The site on this DUF1018 domain-containing protein posed a problem of mixed chemistry. Its helices and loops carried both charged and hydrophobic side chains, so a binder had to cover greasy surface without stranding a charge away from water. The binder was a 113-residue nanobody, numbered here sequentially rather than by an antibody scheme. All structures and binding effects below were computed, not measured.

Target sequence: MQKLTPIQELERKRLIAGIHIKKEELGMAEIQYRDLLWARYKVESSKELNLKDLRDFANYLGFFPKKAIQKPNEVGGATDAQIQTILKAYKVVAEDKSELGLRKFIKRIVGRLPLYLESLSLIEAQKVIIGLKKWQENKKD

Starting nanobody: QVQLVESGGGLVQPGRSLRLSCAASGYRLRYYSVAWYRQAPGKQRELVASIDGYGDLNYADSVKGRFTISRDNGKNTVYLQMNSLKPEDTAVYYCNVETFDYWGQGTQVTVSS

The starting nanobody served as the first baseline, the design a mutation had to beat. It could not be placed reliably on the target, so its contacts were unknown.

Round 1 tried Y54R, exchanging an aromatic ring in the binder's CDR2 loop for a positive charge. For predicted binding, the mutation was harmful. The mutant's placement was also uncertain, leaving no contact to explain the loss.

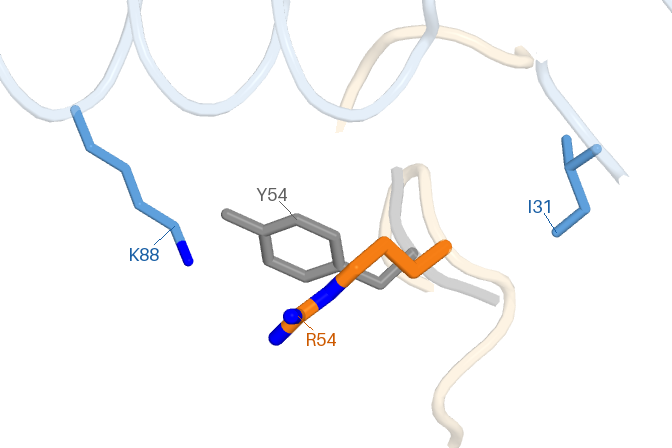
Y54R near target Ile31 and Lys88, with the old side chain overlaid in gray, the new one orange and target residues blue. Dashes in these pictures mark polar contacts in a single prediction; the text counts only contacts that most of the models share.

Round 2 turned to CDR1 with Y31L, which kept a hydrophobic side chain but removed the ring and hydroxyl. Introducing it lowered predicted binding, and no trustworthy pose emerged.

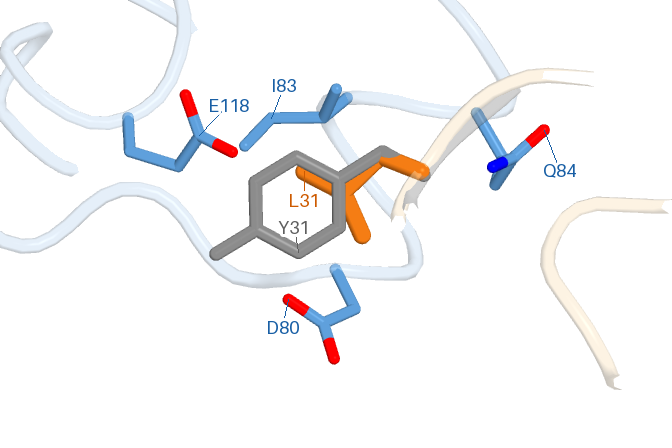
Y31L overlaid near target Asp80, Ile83, Gln84 and Glu118.

Round 3 tested G26S, giving a flexible CDR1 glycine a small polar side chain. The predicted outcome was a loss of affinity, with the binding geometry still unresolved.

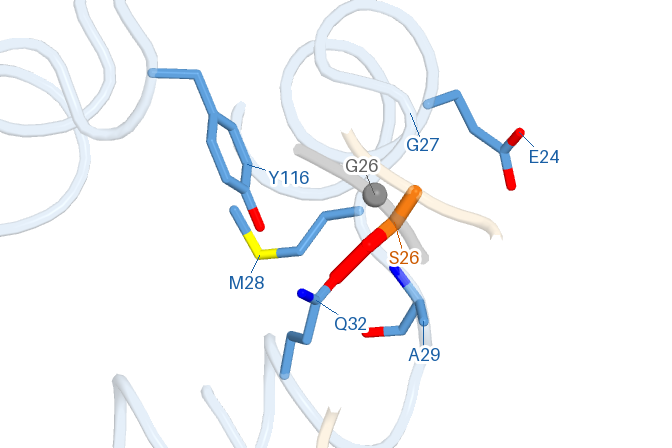
G26S with target residues including Glu24, Met28, Gln32 and Tyr116.

In round 4, Y32M replaced another CDR1 tyrosine with a flexible thioether. With it present, the binder's modelled hold loosened, for reasons the uncertain structure could not supply.

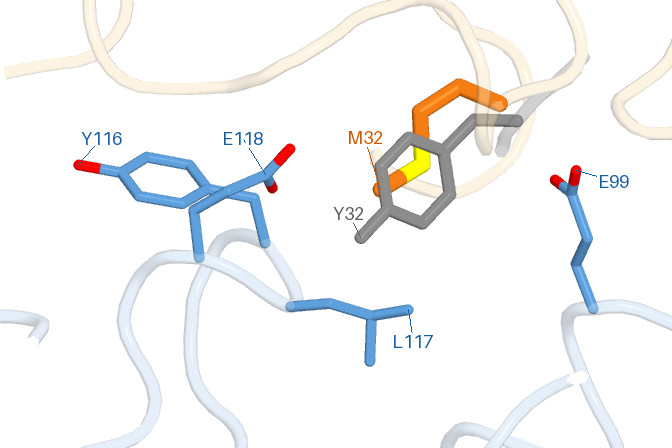
Y32M overlaid near target Glu99, Tyr116, Leu117 and Glu118.

Round 5 returned to binder Tyr31 with Y31V, a short, branched replacement. Like leucine, valine was detrimental to computed binding. Perhaps aliphatic surface could not stand in for tyrosine here, though no dependable pose supported that inference.

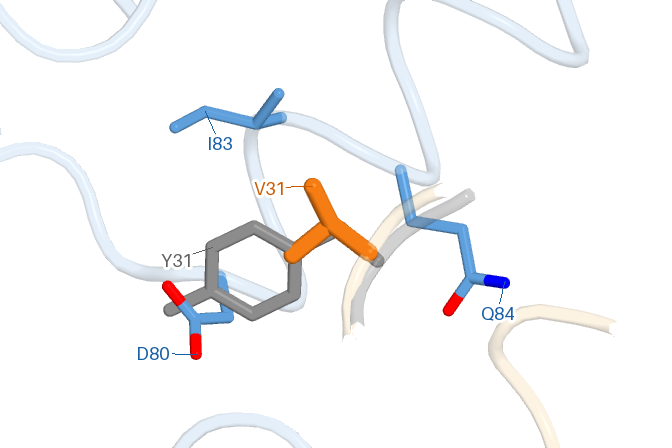
Y31V overlaid near target Asp80, Ile83 and Gln84.

Round 6 constrained the CDR1 backbone with G26P. This reduced predicted binding and left the placement unsettled. Since serine had also lost ground, the loop may have benefited from glycine's backbone freedom.

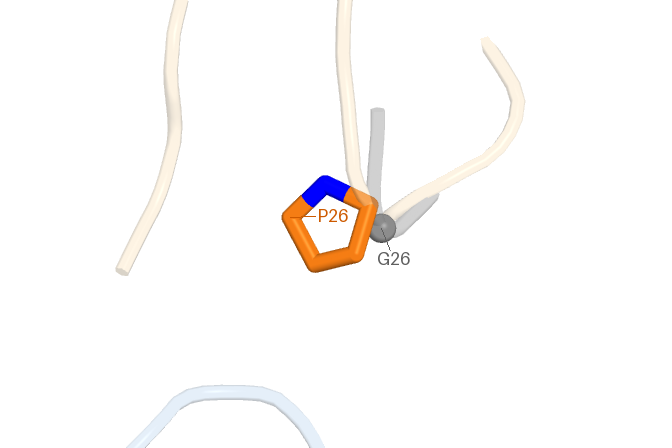
G26P overlaid, with no target residue close enough to draw.

Round 7 combined a larger ring and a negative charge in CDR1, as Y27W/Y31D. The prediction was a drop in affinity. Contacts remained unknown, and neither mutation could be blamed individually.

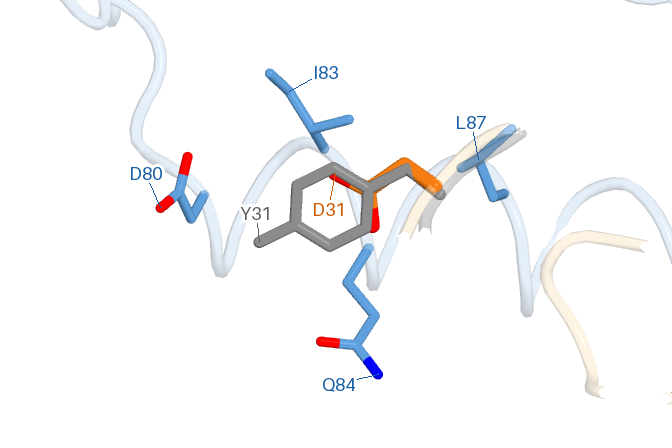
Y31D overlaid near target Asp80, Ile83, Gln84 and Leu87.

Round 8 moved to CDR3, where T99R/F100Y added a long cation and a ring hydroxyl. With both present, the modelled grip weakened. Without a credible pose, the cause stayed open.

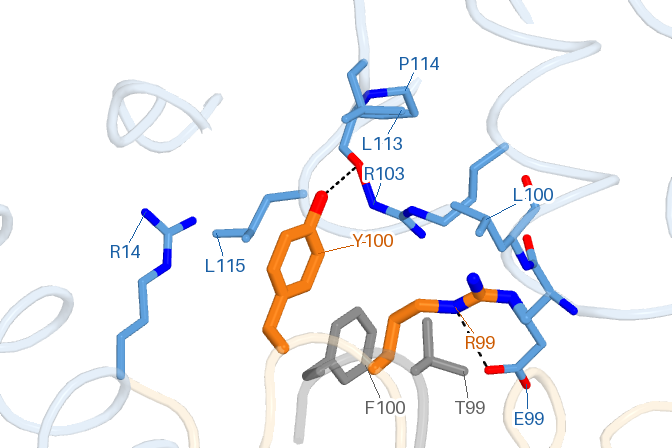
T99R/F100Y overlaid near target residues including Arg14, Glu99, Arg103 and Leu115.

Round 9 removed one tyrosine from CDR2 and another from CDR3 through Y54P/Y102M. The pair was unfavorable for predicted binding. Proline can distort a loop, but the complex was ill defined and the two effects could not be separated.

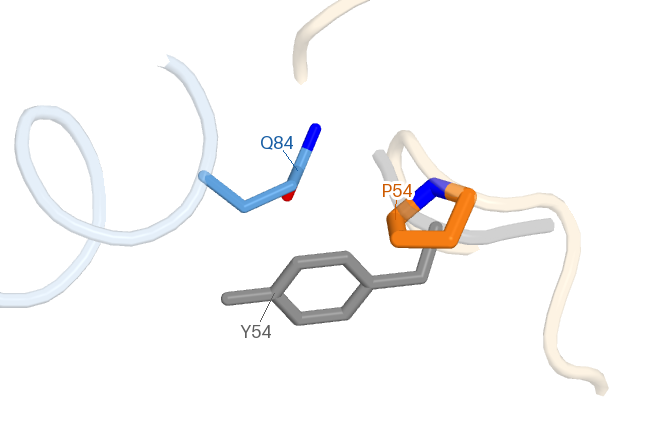
Y54P overlaid near target Gln84.

Round 10 made the conservative CDR1 mutation Y32F, deleting only a hydroxyl. Introducing it lowered computed binding. The pose remained doubtful, but the comparison suggested that the hydroxyl mattered.

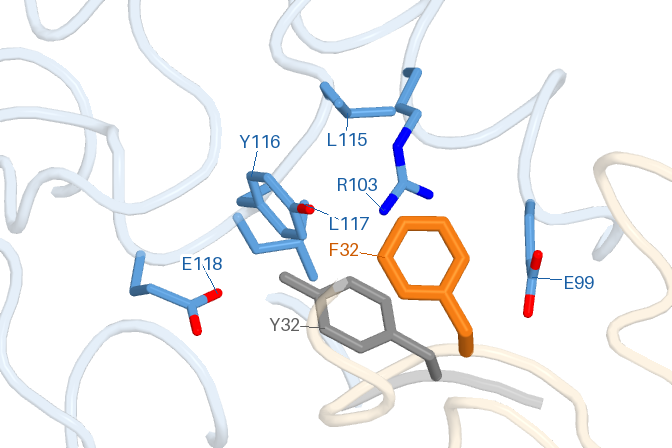
Y32F with target Glu99, Arg103, Leu115, Tyr116, Leu117 and Glu118.

Round 11 tried Y32Q, which offered hydrogen bonding without a ring. Predicted affinity fell, again with no reliable placement. Taken together, methionine, phenylalanine and glutamine implied that this position preferred ring and hydroxyl in one side chain.

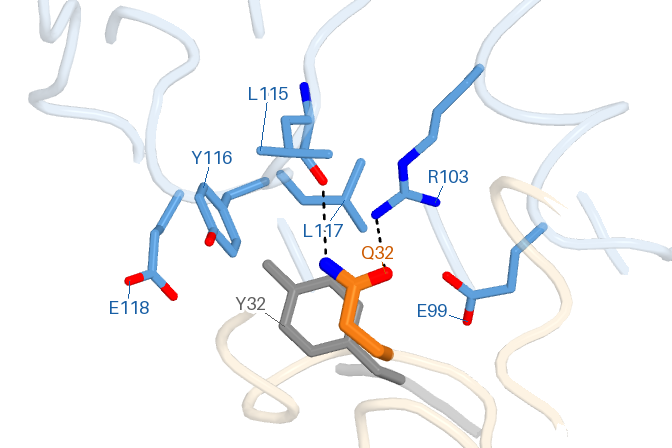
Y32Q with target Glu99, Arg103, Leu115, Tyr116, Leu117 and Glu118.

Round 12, still working from the starting nanobody, made Y102L at the end of CDR3, where the tyrosine's partners were unknown. With leucine present, the modelled hold tightened, and this design became the baseline. A pose could now be assigned, with binder Leu102 resting against target Lys67, Ala68 and Ile69. A compact, branched hydrocarbon plausibly suited those nonpolar side chains and the lysine's carbon stem. Methionine had been tested here only alongside Y54P, so it offered no clean comparison.

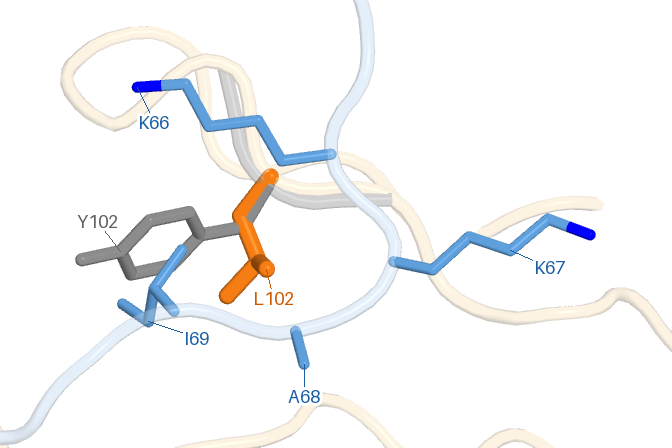
Y102L overlaid near target Lys66, Lys67, Ala68 and Ile69.

Round 13 added R28K/S33T in CDR1. Binder Arg28 had lain against target Asp80, forming a salt bridge with it, and had made a backbone hydrogen bond to target Glu118. Binder Ser33 had made a backbone hydrogen bond to target Glu99. For predicted binding, the pair was beneficial, and both mutations joined Y102L in the baseline.

Lys28 kept the backbone bond but lacked the Asp80 contacts in this model. Thr33 kept its own backbone bond and added another hydrogen bond to target Glu99. That extra bond may have helped, although neither mutation was tested alone.

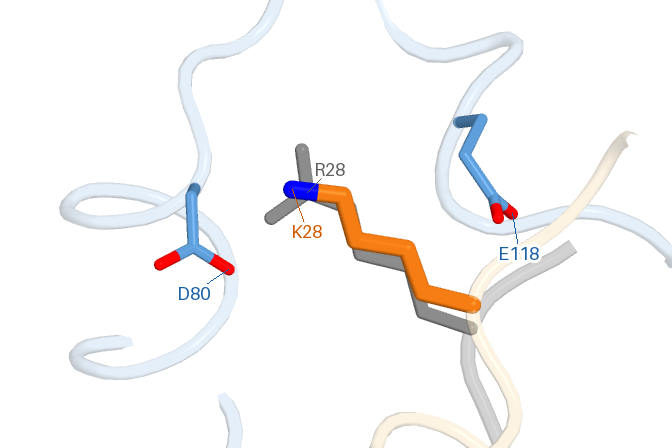
R28K with target Asp80 and Glu118.

Round 14 applied R30S to a CDR1 arginine that had formed a salt bridge with target Asp80. Introducing it raised predicted binding greatly, and it was carried into the baseline.

Ser30 only grazed target Gln84, but the nanobody shifted. Binder Tyr31 now pressed against target Leu117, while binder Thr99 met target Pro6 and gained a backbone hydrogen bond to target Glu99. In exchange, the binder gave up a backbone-to-backbone bond from Val2 to target Ile69, the packing of Gln3 against target Ala68, and the extra bond from Thr33. The gain probably came from this reseating, which the long arginine may have hindered. A salt bridge can be worth less than the fit it prevents.

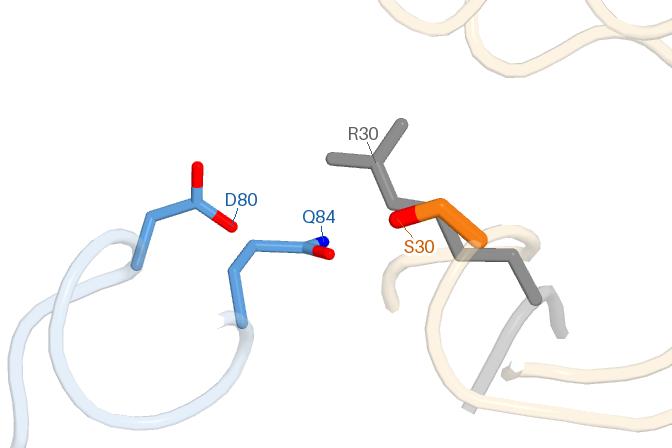
R30S with target Asp80 and Gln84.

Round 15 tested G53L/E98V. In CDR2, binder Gly53 had made only glancing contact with target Leu87, and in CDR3, binder Glu98 had sat near another negative charge, target Glu99. The predicted outcome was a large loss of affinity, so the baseline stood.

In a shifted pose, Leu53 lay against target Leu87 and Glu99, and Val98 just brushed target Phe64. Binder Thr33 regained its extra bond, but binder Tyr54 lost its packing with target Tyr90, and binder Thr99 lost both contacts acquired in round 14. Those losses may have outweighed the new packing, but this round could not assign them to either mutation.

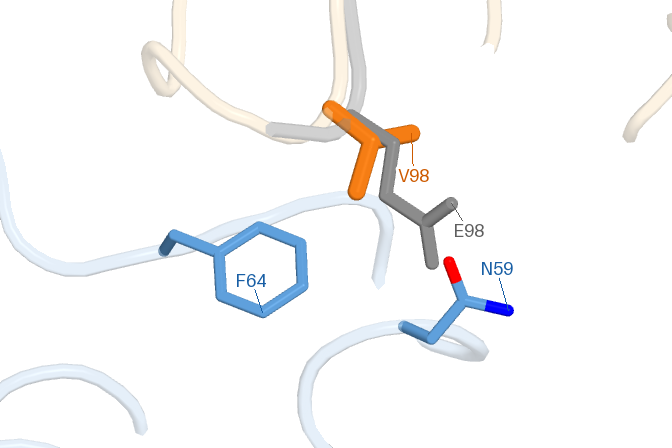
E98V from the double mutant, overlaid near target Asn59 and Phe64.

Round 16 made E98V alone, removing the carboxylate beside target Glu99 while keeping binder Gly53. With valine present, the modelled hold loosened sharply, and the mutation was discarded.

The pose moved again, bringing Val98 against target Asp35 and Leu36. Binder Lys28 gained packing with target Asp80, and binder Ser30 and Thr33 gained hydrogen bonds to target Gln84 and Glu99, respectively. Yet binder Thr99 lost the same contacts as before. E98V was thus sufficient for a large predicted loss, while the effect of G53L alone remained unknown. Despite the apparent repulsion, Glu98 may have helped position CDR3, or valine may simply have fitted the loop poorly.

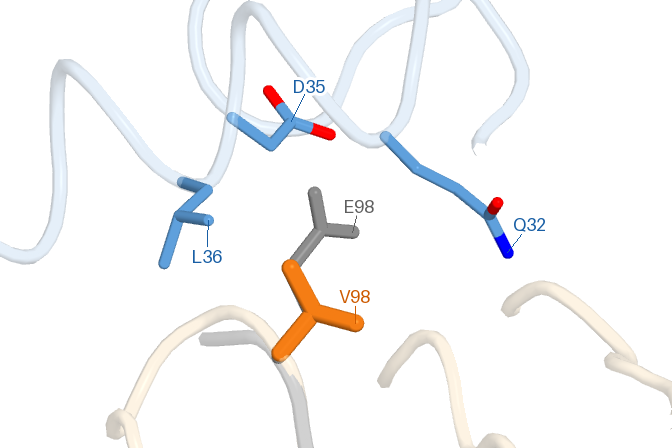
E98V overlaid near target Gln32, Asp35 and Leu36.

The best design was therefore that of round 14, carrying R28K/R30S/S33T/Y102L. It was predicted to bind far better than the start, with moderate confidence in its interface.

Final nanobody: QVQLVESGGGLVQPGRSLRLSCAASGYKLSYYTVAWYRQAPGKQRELVASIDGYGDLNYADSVKGRFTISRDNGKNTVYLQMNSLKPEDTAVYYCNVETFDLWGQGTQVTVSS

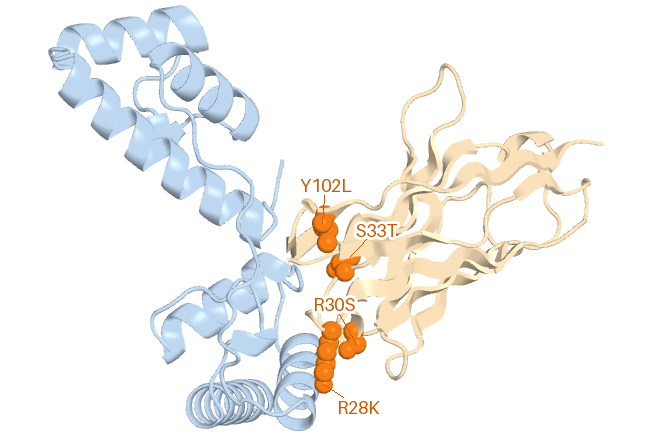
The whole final complex, with the target pale blue, the binder pale orange and the side chains of R28K/R30S/S33T/Y102L as orange spheres.

On this target, the predictions favored aromatic side chains flanked by polar partners. In CDR1, binder Tyr31 covered target Ile83, Leu117 and Glu118 while hydrogen bonding to Asp80. Binder Tyr32 lay against target Tyr116 and Glu118, with hydrogen bonds to Glu118 and the Leu117 backbone. In CDR2, binder Tyr54 nestled among target Leu87, Tyr90, Lys91 and Lys97 and bonded to the Lys97 backbone. In CDR3, binder Phe100 covered target Leu115 and Tyr116.

Around these rings, the final model paired opposite charges: binder Lys28 now formed a salt bridge with target Asp80, as binder Asp56 did with target Lys91. Threonines at binder positions 33 and 99 hydrogen bonded to target Glu99. The predictions also preferred a small serine at binder position 30, an aliphatic leucine at 102 and glycine at 26. They argued against replacing the binder's tyrosines at 31, 32 and 54, against keeping Arg30 for its salt bridge, and against exchanging Glu98 for valine merely because it sat near a like charge.